# Fitting a nanobody to a DUF493 domain-containing protein

A leucine sits at the very end of the target chain, offering a branched, hydrophobic side chain for a binder to gather around. The target is a DUF493 domain-containing protein from Bdellovibrionales, possibly just one domain of it, and the binder is a nanobody. All structures and changes in binding here are predictions, with nothing measured.

Target sequence: MRGSMLKDEELATLKKLLETQYQWPCRYLFKFIVPHNQVPKVKALFPGEDIQLKASRNGNYVGLTVNIHLESADVVIAIYQKASQIKGLISL

Starting nanobody: QVQLVESGGGLVQAGGSLRLSCAASGITFILDLMAWYRQDPGKQRALVARILRNGLTLYDDSVKGRFTISRDNAKNTVHLQMNSLKPEDTAVYYCNAYDYEEVSIYWGQGTQVTVSS

A model of the two together, with the target as the first chain:
Amino acid sequence: MRGSMLKDEELATLKKLLETQYQWPCRYLFKFIVPHNQVPKVKALFPGEDIQLKASRNGNYVGLTVNIHLESADVVIAIYQKASQIKGLISL
Amino acid sequence: QVQLVESGGGLVQAGGSLRLSCAASGITFILDLMAWYRQDPGKQRALVARILRNGLTLYDDSVKGRFTISRDNAKNTVHLQMNSLKPEDTAVYYCNAYDYEEVSIYWGQGTQVTVSS
């Protein structure tokens, strides 16, 4: 098991954090690390958005940063849920 | 250059407790994610718990309510408090960390936990 998976309890905790620490709508910063071959699946989560990529020293992993304007904490949670389905993805 | 060093493993009777610790050295910034994995003989490593820089945690269902992960960001140290231990918790436990700055994944060498009945 290599991917990051969010459970309902942890999603509720994250939602409280997002609602107390942010004023919505706002820009939110996603950071992911994935195996190189999973990059297209991450890009598919963010159609039309600028995604900053950087490769690990040996090229086996890619870090992705997405700075995106979002309407609510619920949208952030939904994106994390979709991302959790990507094999080998780590949400940071 | 980055090293993860585990400590706190050992032999304990069922119902007892252990506290695993892992310290990162060779790094000057806060690690983005720190985690504990376990490996049973003949099986692949499985996530036990992980904790992000912001304190957000995730636990495997089998350890919820019994194990608590925590971290000290200033020291880049992660701990696993293991309570109400059962014989099935017996495994090698590995410290793991993710570093976004170098897009790097680090592993410790593992520490044995053995829970006797």
């Amino acid at each position: 098991m290599r991917g990051s998976m969010l459970k309902d309890e942890e999603l509720a905790t994250l939602k409280k954090l997002l609602e107390t620490q942010y004023q919505w709508p706002c820009r939110y910063l996603f950071k992911f690390i994935v195996p190189h071959n999973q990059v297209p699946k991450v890009k598919a989560l963010f159609p039309g958005e600028d995604i900053q990529l950087k490769a690990s020293r040996n090229g086996n992993y890619v870090g992705l940063t997405v700075n995106i304007h979002l309407e609510s904490a619920d949208v952030v949670i939904a994106i994390y849920q979709k991302a959790s389905q990507i094999k080998g993805l780590i949400s940071l | 250059q980055v090293q993860l060093v585990e400590s706190g493993g050992g032999l304990v009777q069922a119902g007892g407790s252990l506290r695993l610790s892992c310290a990162a050295s060779g790094i000057t910034f806060i690690l983005d994610l720190m985690a504990w994995y376990r490996q049973d003989p003949g099986k692949q490593r499985a996530l036990v718990a992980r904790i992000l820089r912001n304190g957000l945690t995730l636990y495997d269902d089998s350890v919820k309510g019994r194990f608590t992960i925590s971290r000290d960001n200033a020291k880049n140290t992660v701990h696993l408090q293991m309570n109400s231990l059962k014989p099935e918790d017996t495994a090698v436990y590995y410290c793991n960390a993710y570093d976004y700055e170098e897009v790097s994944i680090y592993w410790g060498q593992g520490t044995q936990v053995t829970v006797s009945s």

Numbering runs sequentially along each chain, not by an antibody scheme. Initially, the nanobody's binding loops, CDR1, CDR2 and CDR3, all meet that terminal leucine, Leu92. CDR2 also reaches the target helix bearing Glu10 and Thr13, while CDR3 lies across the strands bearing Lys31, Ile33 and Tyr61 to Thr65. Each mutant is made from, and compared with, the best design so far, called the template.

## 1. Tyrosine 59 to histidine

Swapping tyrosine 59 to histidine in CDR2 is predicted to be harmless but no help, so the template stays. The tyrosine only grazes the target's Glu10, and the histidine finds no lasting partner. There seems to be little here to lose.

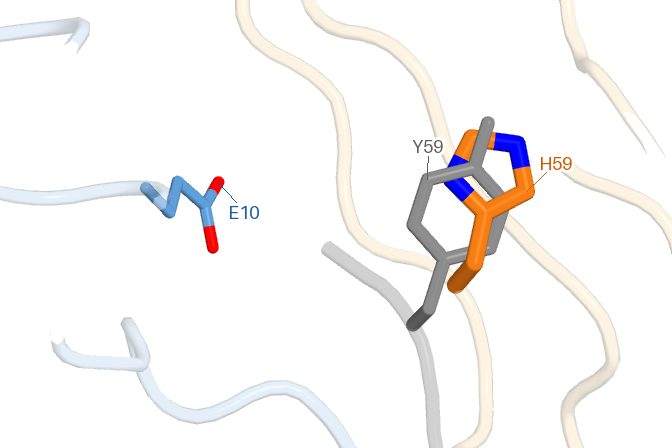
Tyrosine 59 to histidine, with the old side chain in gray, the new one in orange and the target's Glu10 in blue. Only one of the repeated predictions is pictured each time, with dashes for its possible hydrogen bonds; a bond that most other predictions lack is treated as absent in the text.

## 2. Leucine 33 to tryptophan

Changing leucine 33 to tryptophan in CDR1 brings a large predicted loss and is discarded. Leu33 rests against the target's Leu92, a natural pairing of aliphatic side chains. The mutant cannot be placed reliably on the target, so its contacts are unknown, but the double ring may be too bulky.

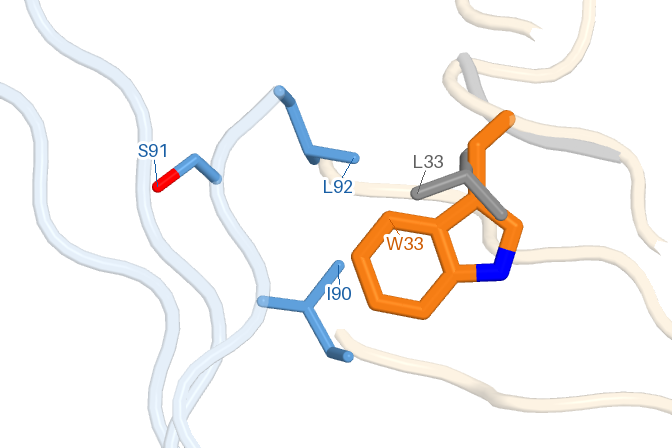
Leucine 33 to tryptophan, laid onto the earlier design's pose, with target residues Ile90, Ser91 and Leu92.

## 3. Aspartate 32 to leucine

With aspartate 32 changed to leucine, also in CDR1, the mutant is expected to be a much weaker binder. Asp32 forms a salt bridge with the target's Lys31 and leans on Leu92. Leucine has a similar shape but no charge to offer the lysine, which may be why no dependable complex emerges. The aspartate stays.

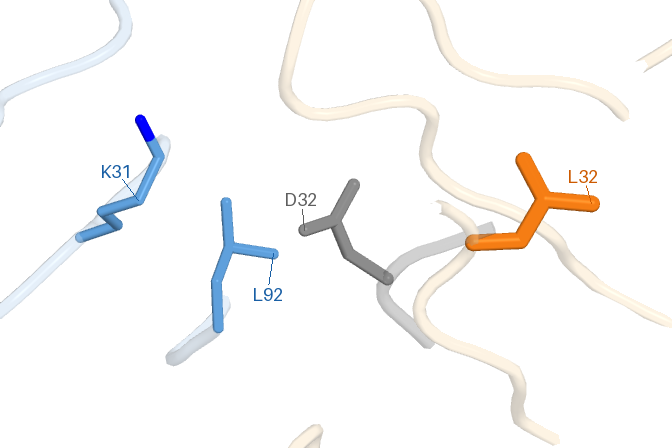
Aspartate 32 to leucine, with the target's Lys31 and Leu92.

## 4. Aspartate 32 to alanine

For aspartate 32 to alanine, the predicted effect is strongly negative, and the template holds. Alanine cannot pair with the target's Lys31 and offers Leu92 less surface, and the binding arrangement is again uncertain. Since small and large nonpolar replacements both fare badly, the missing carboxylate is the likely common cause.

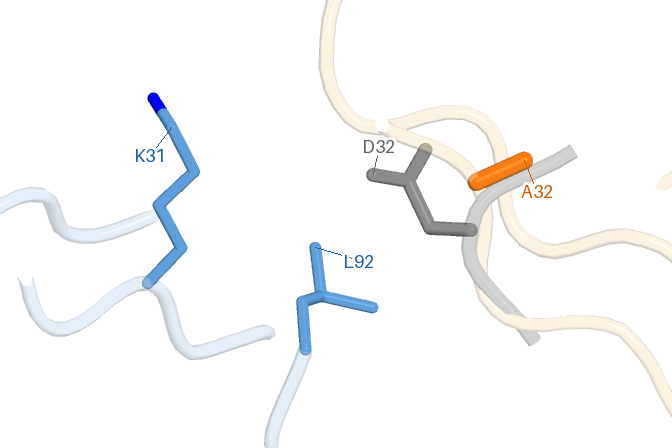
Aspartate 32 to alanine, shown with target residues Lys31 and Leu92.

## 5. Arginine 50 to valine

The CDR2 swap of arginine 50 to valine is predicted to be harmful and is dropped. Arg50 only brushes the target's Ser4 and Leu6, yet the valine mutant has no trustworthy placement. Such faint contacts do not explain the loss.

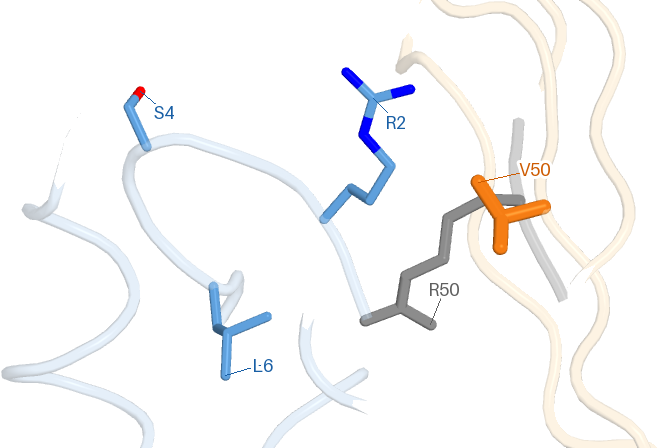
Arginine 50 to valine, with the target's Arg2, Ser4 and Leu6.

## 6. Leucine 33 to arginine

Turning leucine 33 to arginine makes a mutant that is inferior by the score, so the leucine remains. A long, charged side chain replaces a hydrophobic partner of the target's Leu92, and the model settles on no convincing complex. Arginine probably suits this greasy contact poorly.

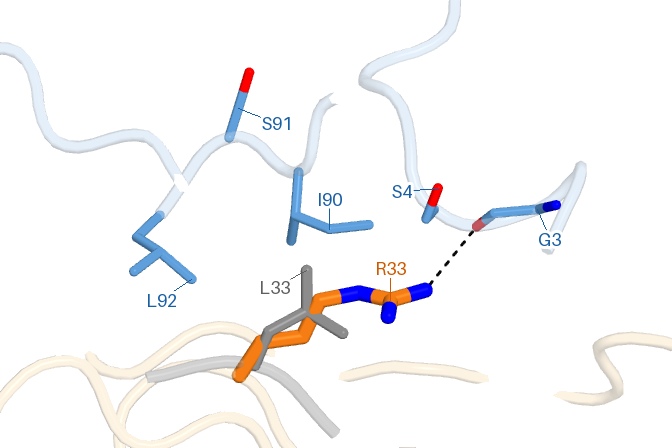
Leucine 33 to arginine, with target residues Gly3, Ser4, Ile90, Ser91 and Leu92.

## 7. Threonine 57 to alanine and leucine 58 to isoleucine

Together, threonine 57 to alanine and leucine 58 to isoleucine in CDR2 have a neutral predicted effect, and neither is kept. Ala57 gives up the threonine's glancing contact with the target's Glu10. Ile58 still sits against Glu10 but lacks the leucine's contact with target Leu6, which therefore looks dispensable, although the swaps could offset each other.

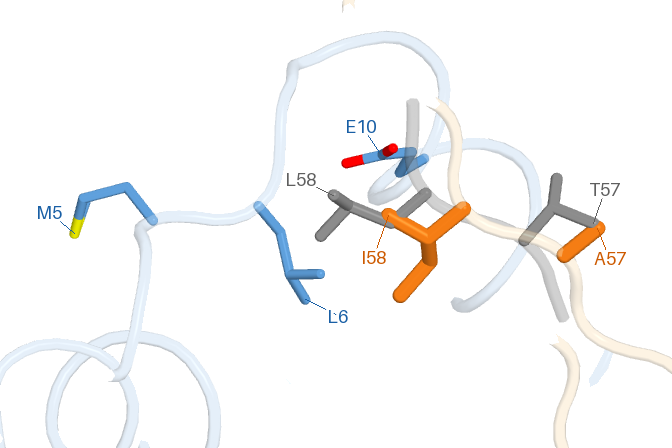
Threonine 57 to alanine and leucine 58 to isoleucine, with the target's Met5, Leu6 and Glu10.

## 8. Threonine 57 to isoleucine and leucine 58 to alanine

Combining threonine 57 to isoleucine with leucine 58 to alanine gives a predicted gain, and this mutant becomes the template. Ile57 skims the target's Glu10 just as threonine does. Ala58 hardly reaches Glu10, whereas leucine presses on both it and Leu6. Elsewhere, the nanobody's Leu56 gains contact with Glu10, and its Leu52 leaves the target's Leu92.

A smaller residue at 58 may let CDR2 settle differently against the helix, but neither swap can be credited alone.

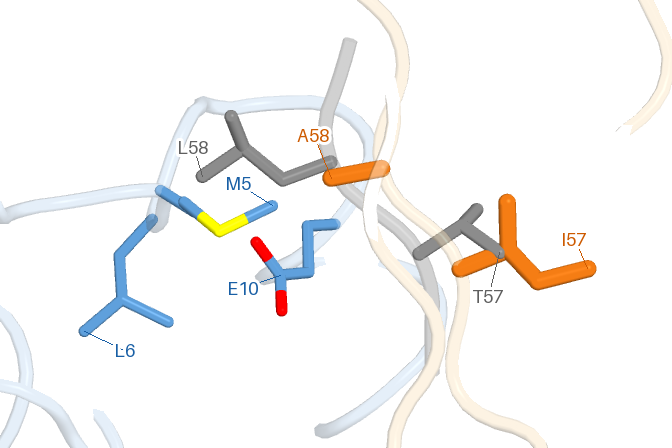
Threonine 57 to isoleucine and leucine 58 to alanine, with the target's Met5, Leu6 and Glu10.

## 9. Aspartate 32 to glutamate

Lengthening aspartate 32 to glutamate produces a predicted loss and is not adopted. In the current template, Asp32 touches the target's Leu92 without bridging to Lys31. Glutamate makes both contacts, but in CDR3, Tyr100 loses target Lys54 and Val103 loses target Tyr61. The extra methylene may buy the salt bridge at the cost of shifting the nanobody, suggesting that length matters here as well as charge.

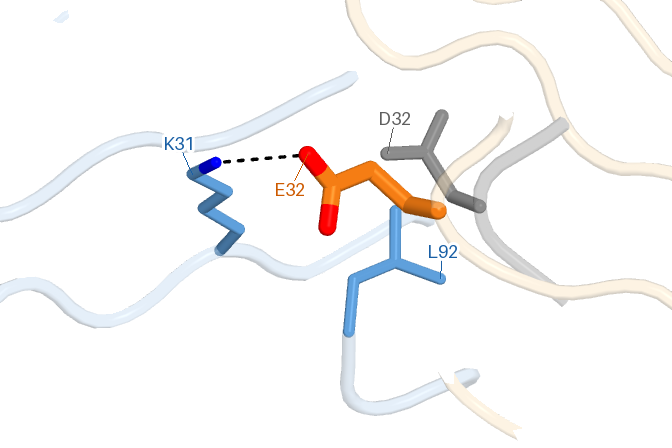
Aspartate 32 to glutamate, with target residues Lys31 and Leu92.

## 10. Valine 103 to tryptophan

In CDR3, valine 103 to tryptophan is predicted to be very harmful, and the valine is retained. Val103 nestles against two target segments, Lys54 to Ser56 and Tyr61 to Gly63. A snug fit for valine probably leaves no room for an indole ring, though the mutant yields no reliable structure to confirm this.

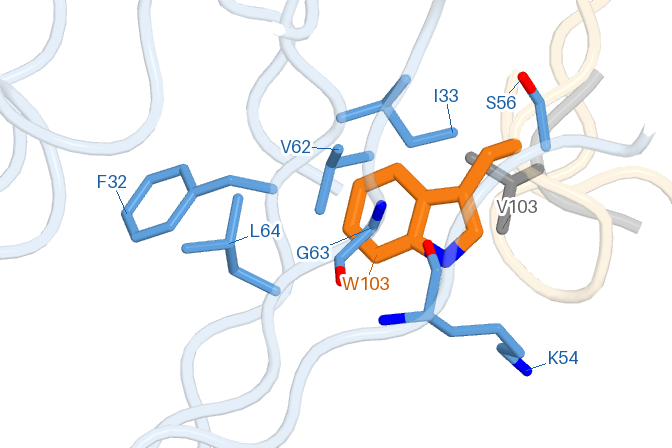
Valine 103 to tryptophan, laid onto the earlier design's pose, with target residues including Ile33, Lys54, Ser56, Val62 and Gly63.

## 11. Tyrosine 100 to methionine

Changing tyrosine 100 to methionine in CDR3 is expected to make a stronger binder, and the swap joins the template. Tyr100 lies against the target's Lys31, Ile33, Lys54, Gly63, Leu64 and Leu92. It also hydrogen-bonds to the backbone of Leu64 and Thr65 and to the Thr65 side chain. Methionine forgoes those bonds but keeps Lys31, Ile33, Gly63 and Leu92, while the nanobody's Val103 now reaches Ile33 too.

Interface hydrogen bonds largely replace bonds to water, so their net worth can be small. A flexible, nonpolar chain may simply fit these strands better.

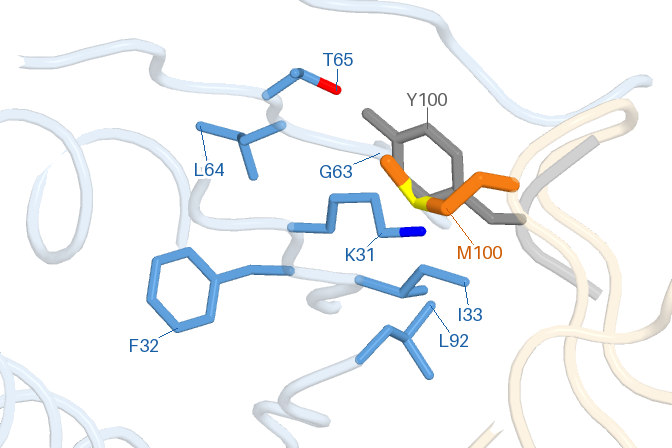
Tyrosine 100 to methionine, with target residues including Lys31, Ile33, Gly63, Leu64, Thr65 and Leu92.

## 12. Tyrosine 98 to methionine

For tyrosine 98 to methionine, also in CDR3, the predicted effect is positive, and the swap is carried forward. The tyrosine contacts the target's Ile33 and Ile90; methionine keeps Ile90 and exchanges Ile33 for Met1. These partners are all hydrophobic, so a pliable side chain without a hydroxyl plausibly suits them better.

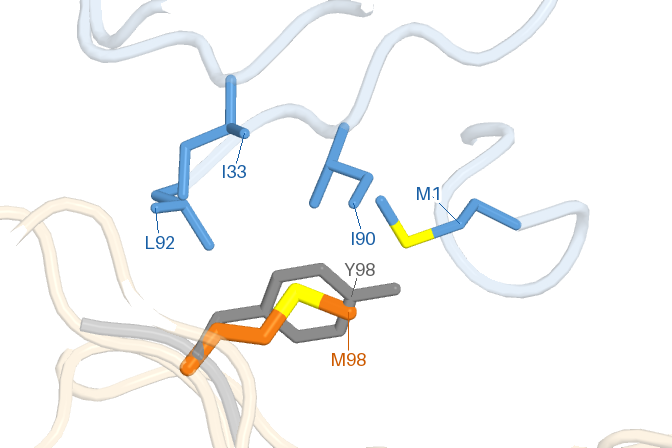
Tyrosine 98 to methionine, with the target's Met1, Ile33, Ile90 and Leu92.

## 13. Tyrosine 59 to histidine

On the updated template, tyrosine 59 to histidine is about level by the score and is left behind. Tyr59 now makes a backbone hydrogen bond to the target's Lys7, which histidine merely grazes. The nanobody's Val103 also slips off target Ile33. Neither change seems to matter much.

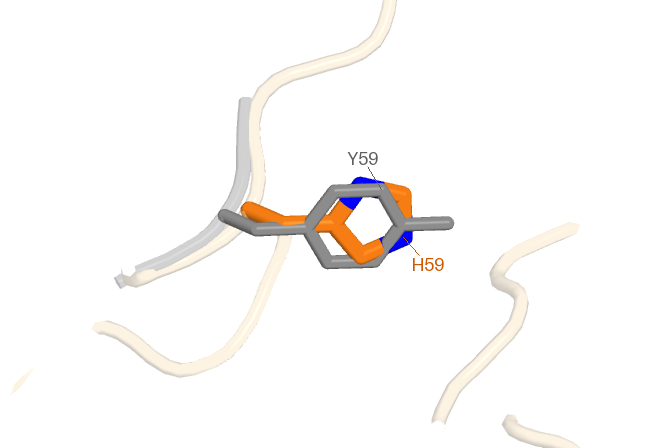
Tyrosine 59 to histidine, with no target residue near enough to draw.

## 14. Leucine 33 to phenylalanine

Swapping leucine 33 to phenylalanine is expected to give a weaker binder, so the template is unchanged. The ring keeps the target's Leu92 and adds Ile90, but the nanobody's Val103 loses target Ile33. That contact also disappears harmlessly in mutant 13, so it is a poor explanation by itself. Tryptophan, arginine and phenylalanine are all larger than leucine, making limited space the more consistent inference.

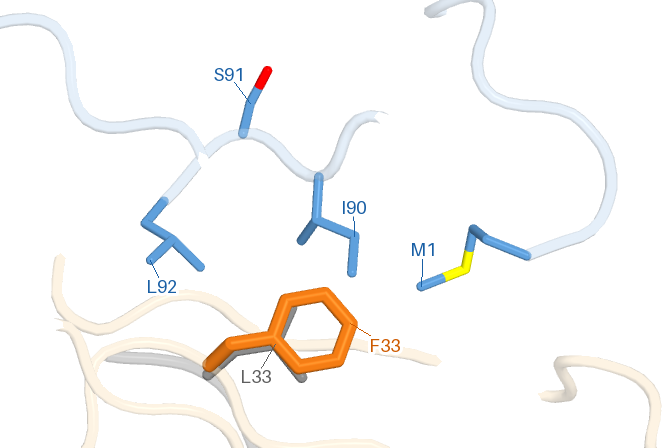
Leucine 33 to phenylalanine, with target residues Met1, Ile90, Ser91 and Leu92.

## 15. Isoleucine 105 to phenylalanine

The CDR3 swap of isoleucine 105 to phenylalanine is predicted to be helpful and enters the template. Isoleucine touches the target's Met1 and Tyr61, whereas phenylalanine spans Tyr61 and Ile90. Its broad ring may cover this aromatic and aliphatic patch more fully.

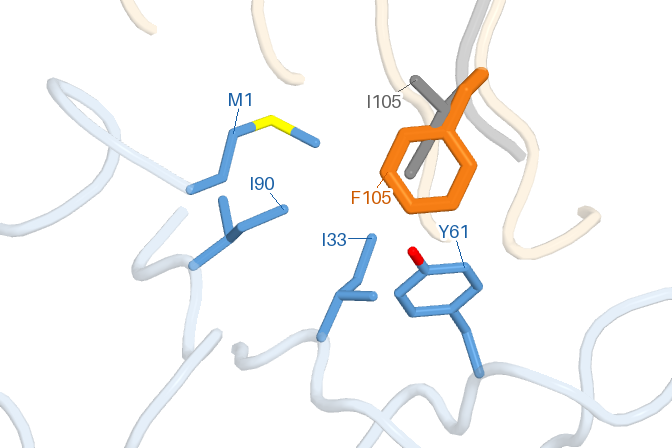
Isoleucine 105 to phenylalanine, with the target's Met1, Ile33, Tyr61 and Ile90.

## 16. Arginine 50 to leucine and isoleucine 57 to arginine

Pairing arginine 50 to leucine with isoleucine 57 to arginine in CDR2 leads to a predicted loss, and both are set aside. In this template Arg50 forms a salt bridge with the target's Glu10; leucine instead lies against target Met5. Arg57, like the isoleucine, only skims Glu10, while the nanobody's Leu56 picks up target Leu14. The missing bridge is a plausible cause, but the effects of the two swaps cannot be separated.

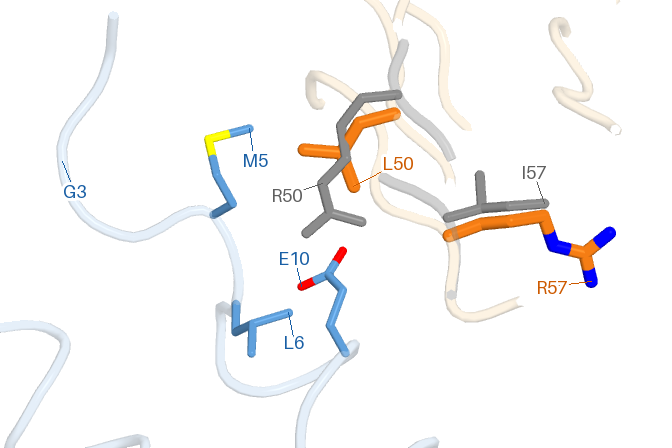
Arginine 50 to leucine and isoleucine 57 to arginine, with the target's Gly3, Met5, Leu6 and Glu10.

## What this target wants from a binder

Mutant 15 is the best design overall, with a large predicted gain over the start and a confidently modelled interface. It carries Ile57, Ala58, Met98, Met100 and Phe105.

Final nanobody: QVQLVESGGGLVQAGGSLRLSCAASGITFILDLMAWYRQDPGKQRALVARILRNGLIAYDDSVKGRFTISRDNAKNTVHLQMNSLKPEDTAVYYCNAMDMEEVSFYWGQGTQVTVSS

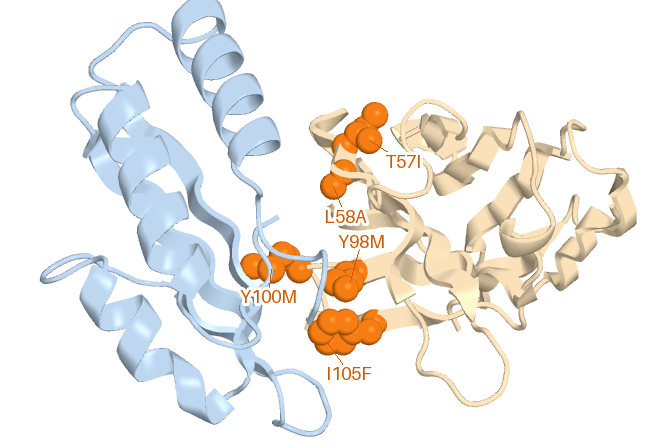
The whole final complex, with the target in pale blue, the nanobody in pale orange and side chains that differ from the start as orange spheres.

The predictions favor a hydrophobic CDR3 face against the target's strands and tail. That means flexible methionines at nanobody positions 98 and 100 around target Ile33, Ile90 and Leu92, a compact valine at 103 beside target Gly63, and phenylalanine at 105 against target Tyr61.

In CDR1, they favor leucine at 33 against the target's Leu92 and a short acidic side chain at 32, which pairs with target Lys31 again in the final model. In CDR2, they favor arginine at 50 opposite target Glu10, along with the combination of Ile57 and Ala58, while position 59 accepts tyrosine or histidine.

They disfavor larger side chains at 33, tryptophan at 103, nonpolar or longer replacements for Asp32, and trading Arg50 for an aliphatic residue. Across this site, a side chain's size and fit appear to matter more for predicted binding than an extra contact or hydrogen bond.